# Fitting a Minibinder to a Hydrogenase Maturation Protease

How does a helix grip a surface that offers little side chain to hold? Our site, on a bacterial hydrogenase maturation protease, mixes glycine-rich loops with greasy side chains and scattered charges. Our binder has 65 residues and two helices.

Target: MAMGDTLILGLGNPLRGDDGLGPAVVEWLRRQGLPPGTVVIDGGTGGLDLVLTMMGYRRVLIVDAAELGRAPGAWACFRPDLARVETMEAAFSMHQAGLAEALALGAALRVLPEEVVIFGVQPAQTGWAPGLSAEVQAVVPVVGQEILRTLASSPQVGGRDRYETGSEYGEDSDHR

Starting design: MDKKKKLIKAYELLKKSIKEEIREIKEAIKKINPEHRPIFIKTLEKIKNELEKTEKLFKIILKKL

Predicted structure:
Amino acid sequence: MAMGDTLILGLGNPLRGDDGLGPAVVEWLRRQGLPPGTVVIDGGTGGLDLVLTMMGYRRVLIVDAAELGRAPGAWACFRPDLARVETMEAAFSMHQAGLAEALALGAALRVLPEEVVIFGVQPAQTGWAPGLSAEVQAVVPVVGQEILRTLASSPQVGGRDRYETGSEYGEDSDHR
Amino acid sequence: MDKKKKLIKAYELLKKSIKEEIREIKEAIKKINPEHRPIFIKTLEKIKNELEKTEKLFKIILKKL
Repeated sequence: MAMGDTLILGLGNPLRGDDGLGPAVVEWLRRQGLPPGTVVIDGGTGGLDLVLTMMGYRRVLIVDAAELGRAPGAWACFRPDLARVETMEAAFSMHQAGLAEALALGAALRVLPEEVVIFGVQPAQTGWAPGLSAEVQAVVPVVGQEILRTLASSPQVGGRDRYETGSEYGEDSDHR
Repeated sequence: MDKKKKLIKAYELLKKSIKEEIREIKEAIKKINPEHRPIFIKTLEKIKNELEKTEKLFKIILKKL
């Protein structure tokens, strides 16, 4: 059985308010018609198992809450600079516990997909209370549609037209 | 080598993050509405299992380096 070309990975804990946005986008996407070669997984809260889940795909699209320094519901699409693992000063402001650490470990092991793209959404609140805020709930389909648009583009041809290959270093993140 | 040292550092940070999440959900269980408590407990067990898997897998990876 052929493995997919693209993995869409929704991360986060739905018991922590807007940290449930990744699973919500996964559920939204599952109601859509997805291109062949696309796999959508609720990745839960991570761990080293996340690295193994990503192995074998050419491209992974990750959806997670992220501290962007913007209004709740704002979102950005970026590529972490996996080649700069050595500094470890690149702060992924991702809300998923251990995502940055898992990516750094996967990069050090040289087992990550060729292309890693993160769709980060600014949360309003992530306290221990199930349910998305109105602001974040409203952007679930917006982020889902952007993922669908990305899938419709050839990964080889147009996958980076709107994105900059960059790194997450403190406050200098490129948020195109 | 520097590579092995970086792997151990990344692993220790990952482990620390997962342990902090375990601590936080344990505290949340004490404070949440009792009707939600079962799903929080199930989630806690899931996260504990992920920690155990992470520790076992990393031991294997270290032996192969």

Structures and binding outcomes here are all computed predictions, with no measurements behind them. Each trial mutates the working design, the best binder so far.

## Trial 1

Problem: Do L13T, E21L and T54S together help, hurt or make no difference?

Solution: They are predicted to hurt and are dropped. Originally, binder Leu13 meets target Glu101, Glu21 forms a salt bridge with target Arg16, and Thr54 hydrogen-bonds to the backbone of target Leu48. The variant has no reliable docked position, so the cause stays open.

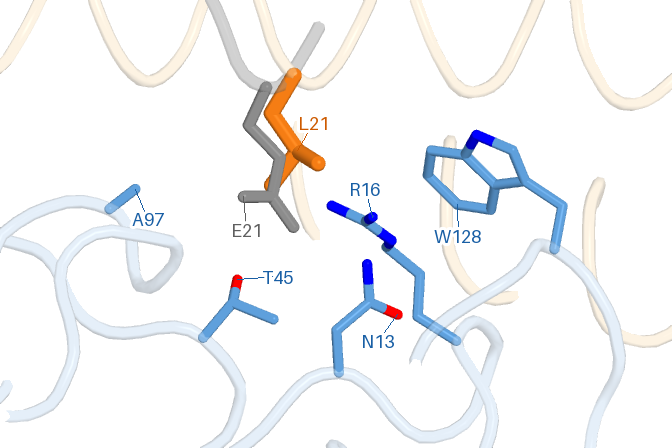
E21L near target Arg16 and Thr45, with the old side chain gray, the new one orange and target residues blue. Dashes in these pictures mark polar contacts in a single prediction; some don't hold up in repeat predictions, and the text doesn't count them.

## Trial 2

Problem: Is the K6Q, I25S, I61L variant better, worse or tied?

Solution: Better, by prediction, and it becomes the working design. On helix 1, Gln6 grazes the target's Ala104, Leu105 and Ala108, where lysine made no lasting contact, and Ser25 keeps isoleucine's contact with target Trp128. On helix 2, position 61 lets go of target Leu109. These shifts do not clearly explain the gain.

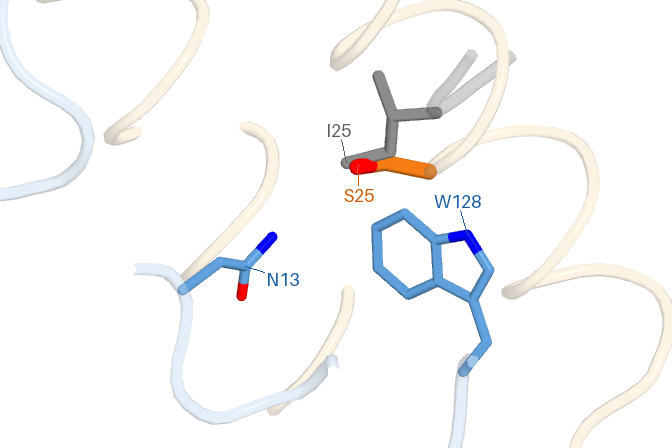
I25S beside target Asn13 and Trp128.

## Trial 3

Problem: Is I18Y worth synthesizing for tighter binding?

Solution: Likely yes: predicted binding improves, and we keep it. Ile18, on helix 1, hardly reached target Gly46. Tyrosine hydrogen-bonds to the backbone of the target's Gly46 and Gly47 and rests against Gly47 and Gln96. Glycine leaves backbone exposed, which plausibly suits a flat ring with a hydroxyl at its tip.

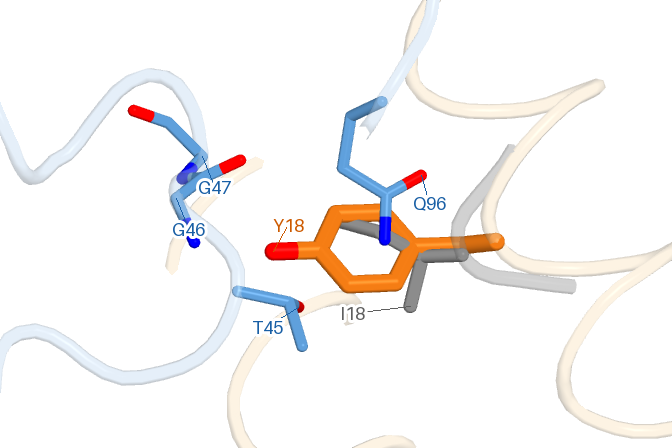
I18Y with target Gly46, Gly47 and Gln96.

## Trial 4

Problem: What verdict would you give L13T, L14I and L57I?

Solution: Neutral; predicted binding is flat, so the working design stands. Thr13 loses leucine's contacts with the target's Ala97 and Gly98. Ile14 keeps similar packing but loses a backbone hydrogen bond to Ala97, while Ile57 adds target Asp49. Losses and gains may cancel.

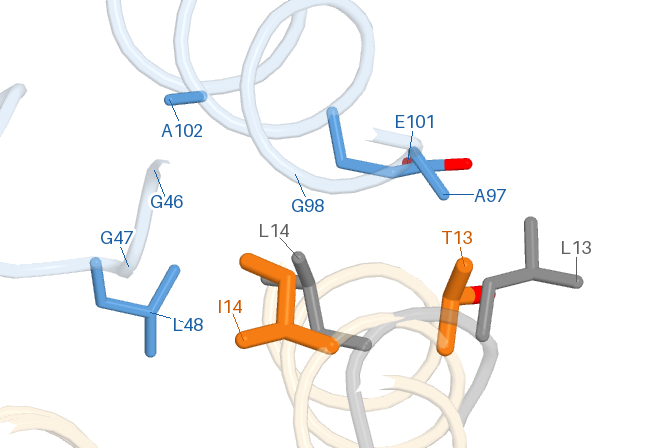
L14I and L13T near target Leu48, Ala97, Gly98 and Glu101.

## Trial 5

Problem: Would K3P, A10S, H36E and F40Y be a step backward?

Solution: No, a predicted step forward, and all are carried on. Ser10 gains a hydrogen bond to target Glu101 but leaves Ala102. Tyr40 keeps the target's Leu15 and Pro130 but loses Trp128. Pro3 retains target Ala108 without Leu109, and position 36 still makes no lasting contact. We cannot credit any one mutation.

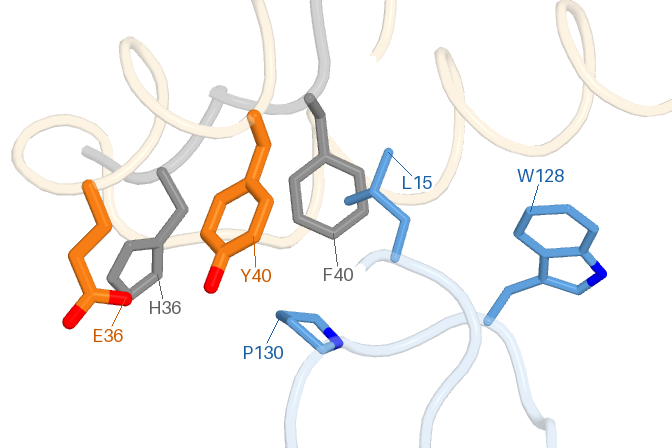
F40Y and H36E, with target Leu15, Trp128 and Pro130.

## Trial 6

Problem: Would T43R make the binder better?

Solution: Probably not; predicted binding looks unchanged, and we set it aside. Thr43, on helix 2, lay against the target's Pro14 and Leu15. Arginine gives up Leu15 and forms a salt bridge with target Asp42. Charges must shed water to pair, so the trade may be even.

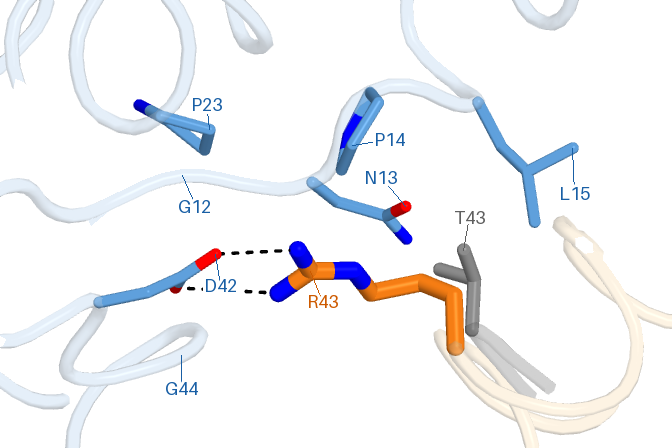
T43R near target Pro14, Leu15 and Asp42.

## Trial 7

Problem: How do you rate E21K, I47M and L65F: helpful, harmful or neutral?

Solution: Harmful in the prediction, so they are dropped. Lys21 hydrogen-bonds to target Thr45 but loses glutamate's bond to target Asn13, as does binder Ser25. Met47 gains contact with Asn13, while terminal Phe65 loosens from target Leu109. Removing Glu21's possible repulsion with target Asp19 evidently does not rescue this combination.

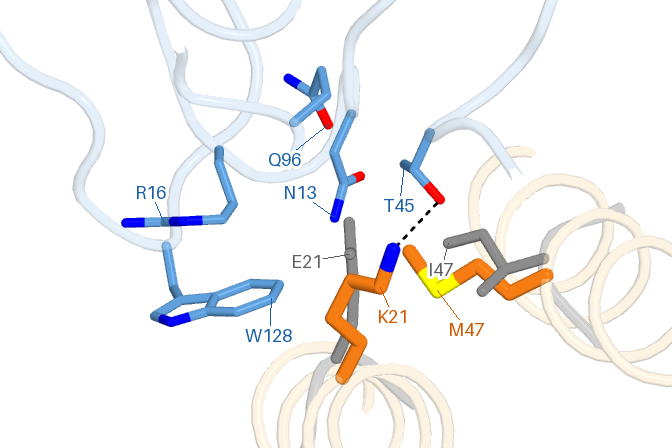
E21K and I47M around target Asn13 and Thr45.

## Trial 8

Problem: Where does the S10N, S25E, L57W variant fall: better, worse or tied?

Solution: Far worse, by prediction, and we discard it. Binder Ser10 and Ser25 hydrogen-bonded to the target's Glu101 and Asn13, respectively, and Leu57 nestled against its Leu48 and Leu52. Every replacement is larger, so crowding is plausible, but no dependable complex emerges to show it.

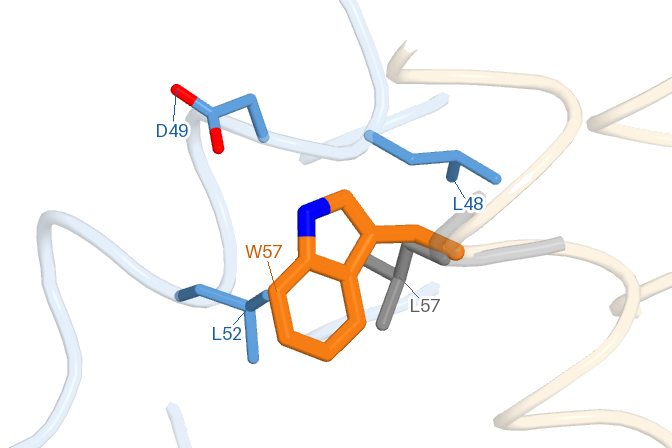
L57W beside target Leu48, Asp49 and Leu52.

## Trial 9

Problem: If you want tighter binding, is T54S worth making?

Solution: Probably not; predicted binding holds level, and Thr54 stays. Serine lacks threonine's methyl group but keeps the hydroxyl, and this helix 2 position still touches target Leu48 and hydrogen-bonds to its backbone.

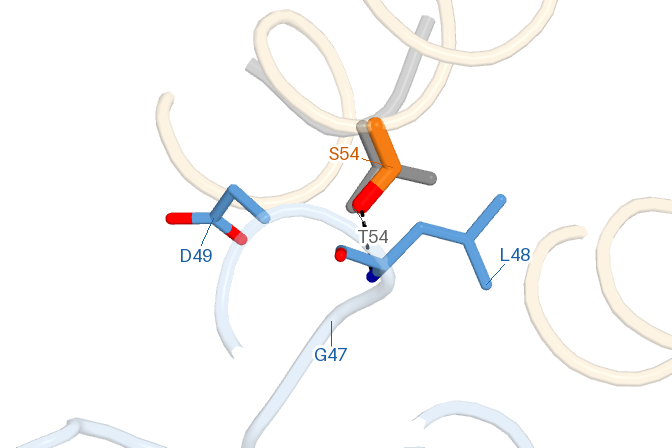
T54S beside target Leu48.

## Trial 10

Problem: What is your verdict on S10A, T43R and L57I?

Solution: Favourable; predicted binding rises, giving a new working design. Ala10 trades serine's hydrogen bond to target Glu101 for contact with Ala102, and neighbouring binder Lys9 now forms a salt bridge with Glu101. Arg43 pairs with target Asp42, and Ile57 adds target Asp49. T43R alone was neutral, so the gain may lie in the other mutations or the combination.

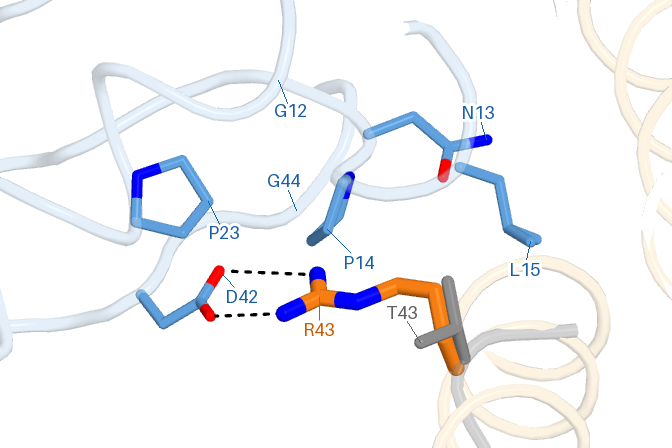
T43R with target Pro14 and Asp42.

## Trial 11

Problem: Would L13I, S17M and T54N set the binder back?

Solution: Yes, predicted binding worsens, and they are dropped. Ile13 keeps target Glu101 but loses Ala97 and Gly98. Met17, like serine, only brushes the target, and Asn54 preserves the bond to target Leu48. Binder Tyr18 and Glu21 also lose hydrogen bonds to the target's Gly47 and Thr45, suggesting that helix 1 sits less well.

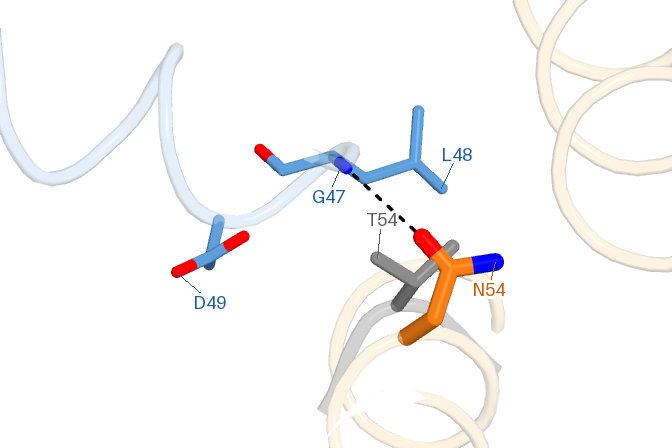
T54N near target Gly47, Leu48 and Asp49.

## Trial 12

Problem: Would E21L improve the binder?

Solution: Probably not; predicted binding is far worse, so Glu21 stays. Leucine lies against the target's Thr45 and Trp128 but cannot replace glutamate's hydrogen bonds to Asn13 and Thr45. Binder Lys9 also loses its salt bridge. This pocket apparently needs a hydrogen-bond acceptor, which fits the setback with lysine too.

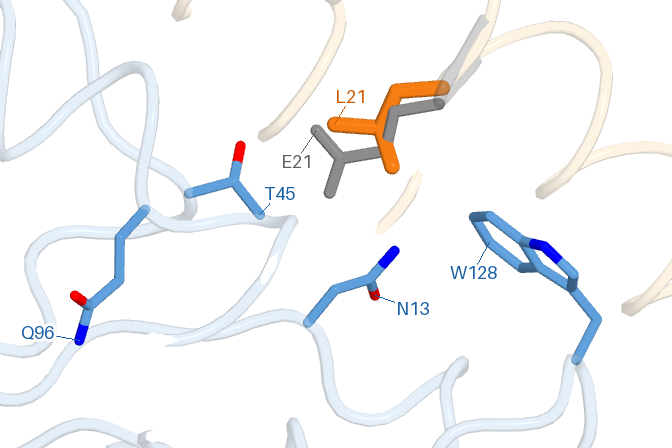
E21L among target Asn13, Thr45 and Trp128.

## Trial 13

Problem: On the present working design, does T54S help, hurt or do nothing?

Solution: It is predicted to hurt, and we keep threonine. Serine again preserves the contacts with target Leu48, though distant binder Leu13 slips off target Gly98. The local contacts do not explain the loss, but a mutation's effect can depend on its background.

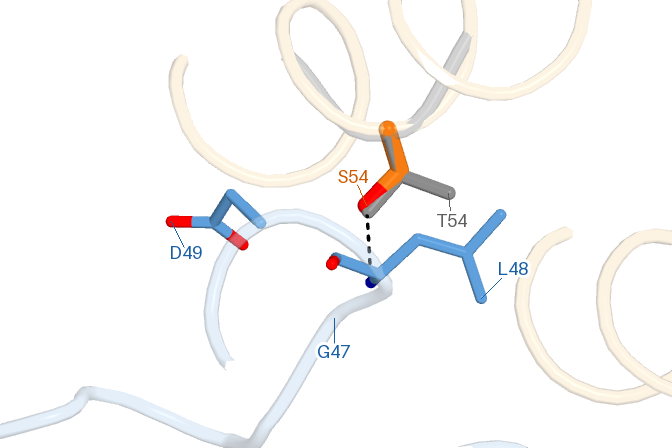
T54S with target Gly47, Leu48 and Asp49.

## Trial 14

Problem: Would you call the L13F, Y18Q, F58L variant better, worse or tied?

Solution: Far worse in the prediction, and it is discarded. Binder Leu13 covered the target's Ala97, Gly98 and Glu101, Tyr18 held its glycine-rich loop, and Phe58 skimmed its Leu48. Losing the tyrosine is a reasonable suspect, but the variant's placement is too uncertain to assign blame.

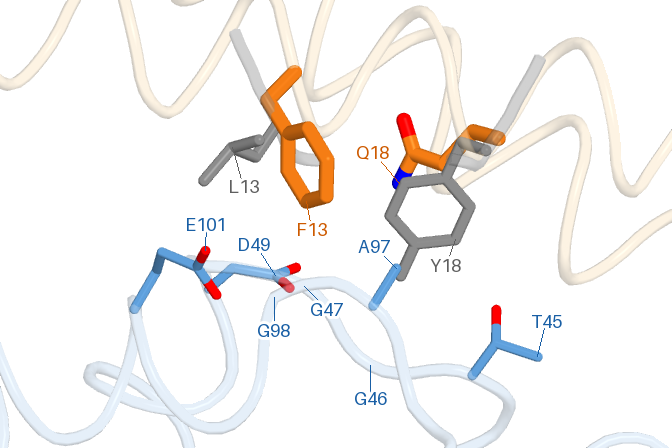
Y18Q and L13F near target Gly46, Gly47, Ala97 and Glu101.

## Trial 15

Problem: Is L13T alone worth synthesizing?

Solution: No, it is predicted to bind worse, so Leu13 stays. Threonine keeps target Glu101 but loses Ala97 and Gly98, and binder Lys9's salt bridge disappears. Isoleucine lost the same packing, suggesting that side chains branched close to the backbone lack leucine's reach.

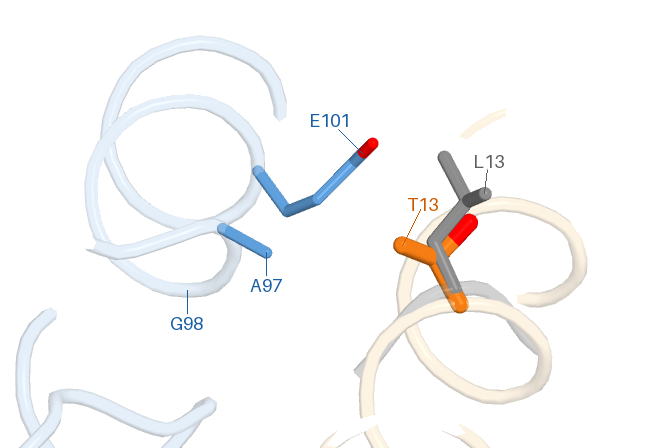
L13T facing target Ala97, Gly98 and Glu101.

## Trial 16

Problem: How would you judge L14F, Y40A and E50I?

Solution: Strongly unfavourable; predicted binding falls far, and we drop them. Phe14 touches more of the target, including Glu101, but binder Lys9 and Ala10 lose that residue. Ala40 no longer reaches target Pro130, and Ile50 forfeits glutamate's hydrogen bond to the backbone of target Thr45. Any of these could contribute.

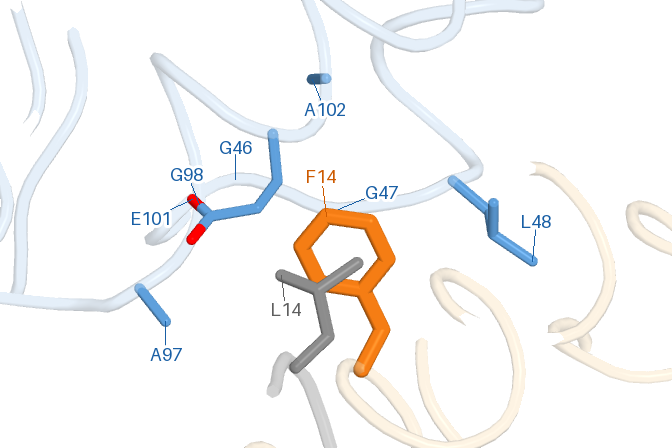
L14F among target Gly47, Leu48, Gly98 and Glu101.

## What the target wants

The best design comes from trial 10. It carries K3P, K6Q, I18Y, I25S, H36E, F40Y, T43R, L57I and I61L, with a confidently modelled interface and far better predicted binding than the start.

Final design: MDPKKQLIKAYELLKKSYKEEIRESKEAIKKINPEERPIYIKRLEKIKNELEKTEKIFKILLKKL

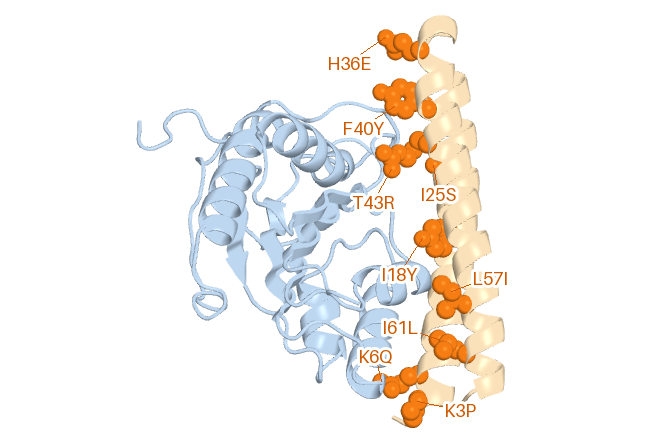
The final complex, with the target pale blue, the binder pale orange and side chains changed from the start as orange spheres.

On helix 1, the predictions favour Tyr18 against the target's glycine backbone, an acceptor such as Glu21 for its Asn13 and Thr45, and Leu13 reaching its Ala97 and Gly98. Single mutations support each choice.

Less directly, they favour small residues at binder positions 10 and 25, leucine at 14, and Lys9 beside target Glu101. On helix 2, they favour an aromatic at 40 over the target's Leu15 and Pro130, Glu50 and Thr54 bonding to target backbone, and a medium aliphatic at 57 against its Leu48 and Leu52. Arg43 pairs with target Asp42 but shows no benefit alone.

The predictions argue against leucine at 21, threonine at 13 and, in the final design, serine at 54. They also caution against enlarging several closely fitted side chains at once, or assuming that an added contact means a gain.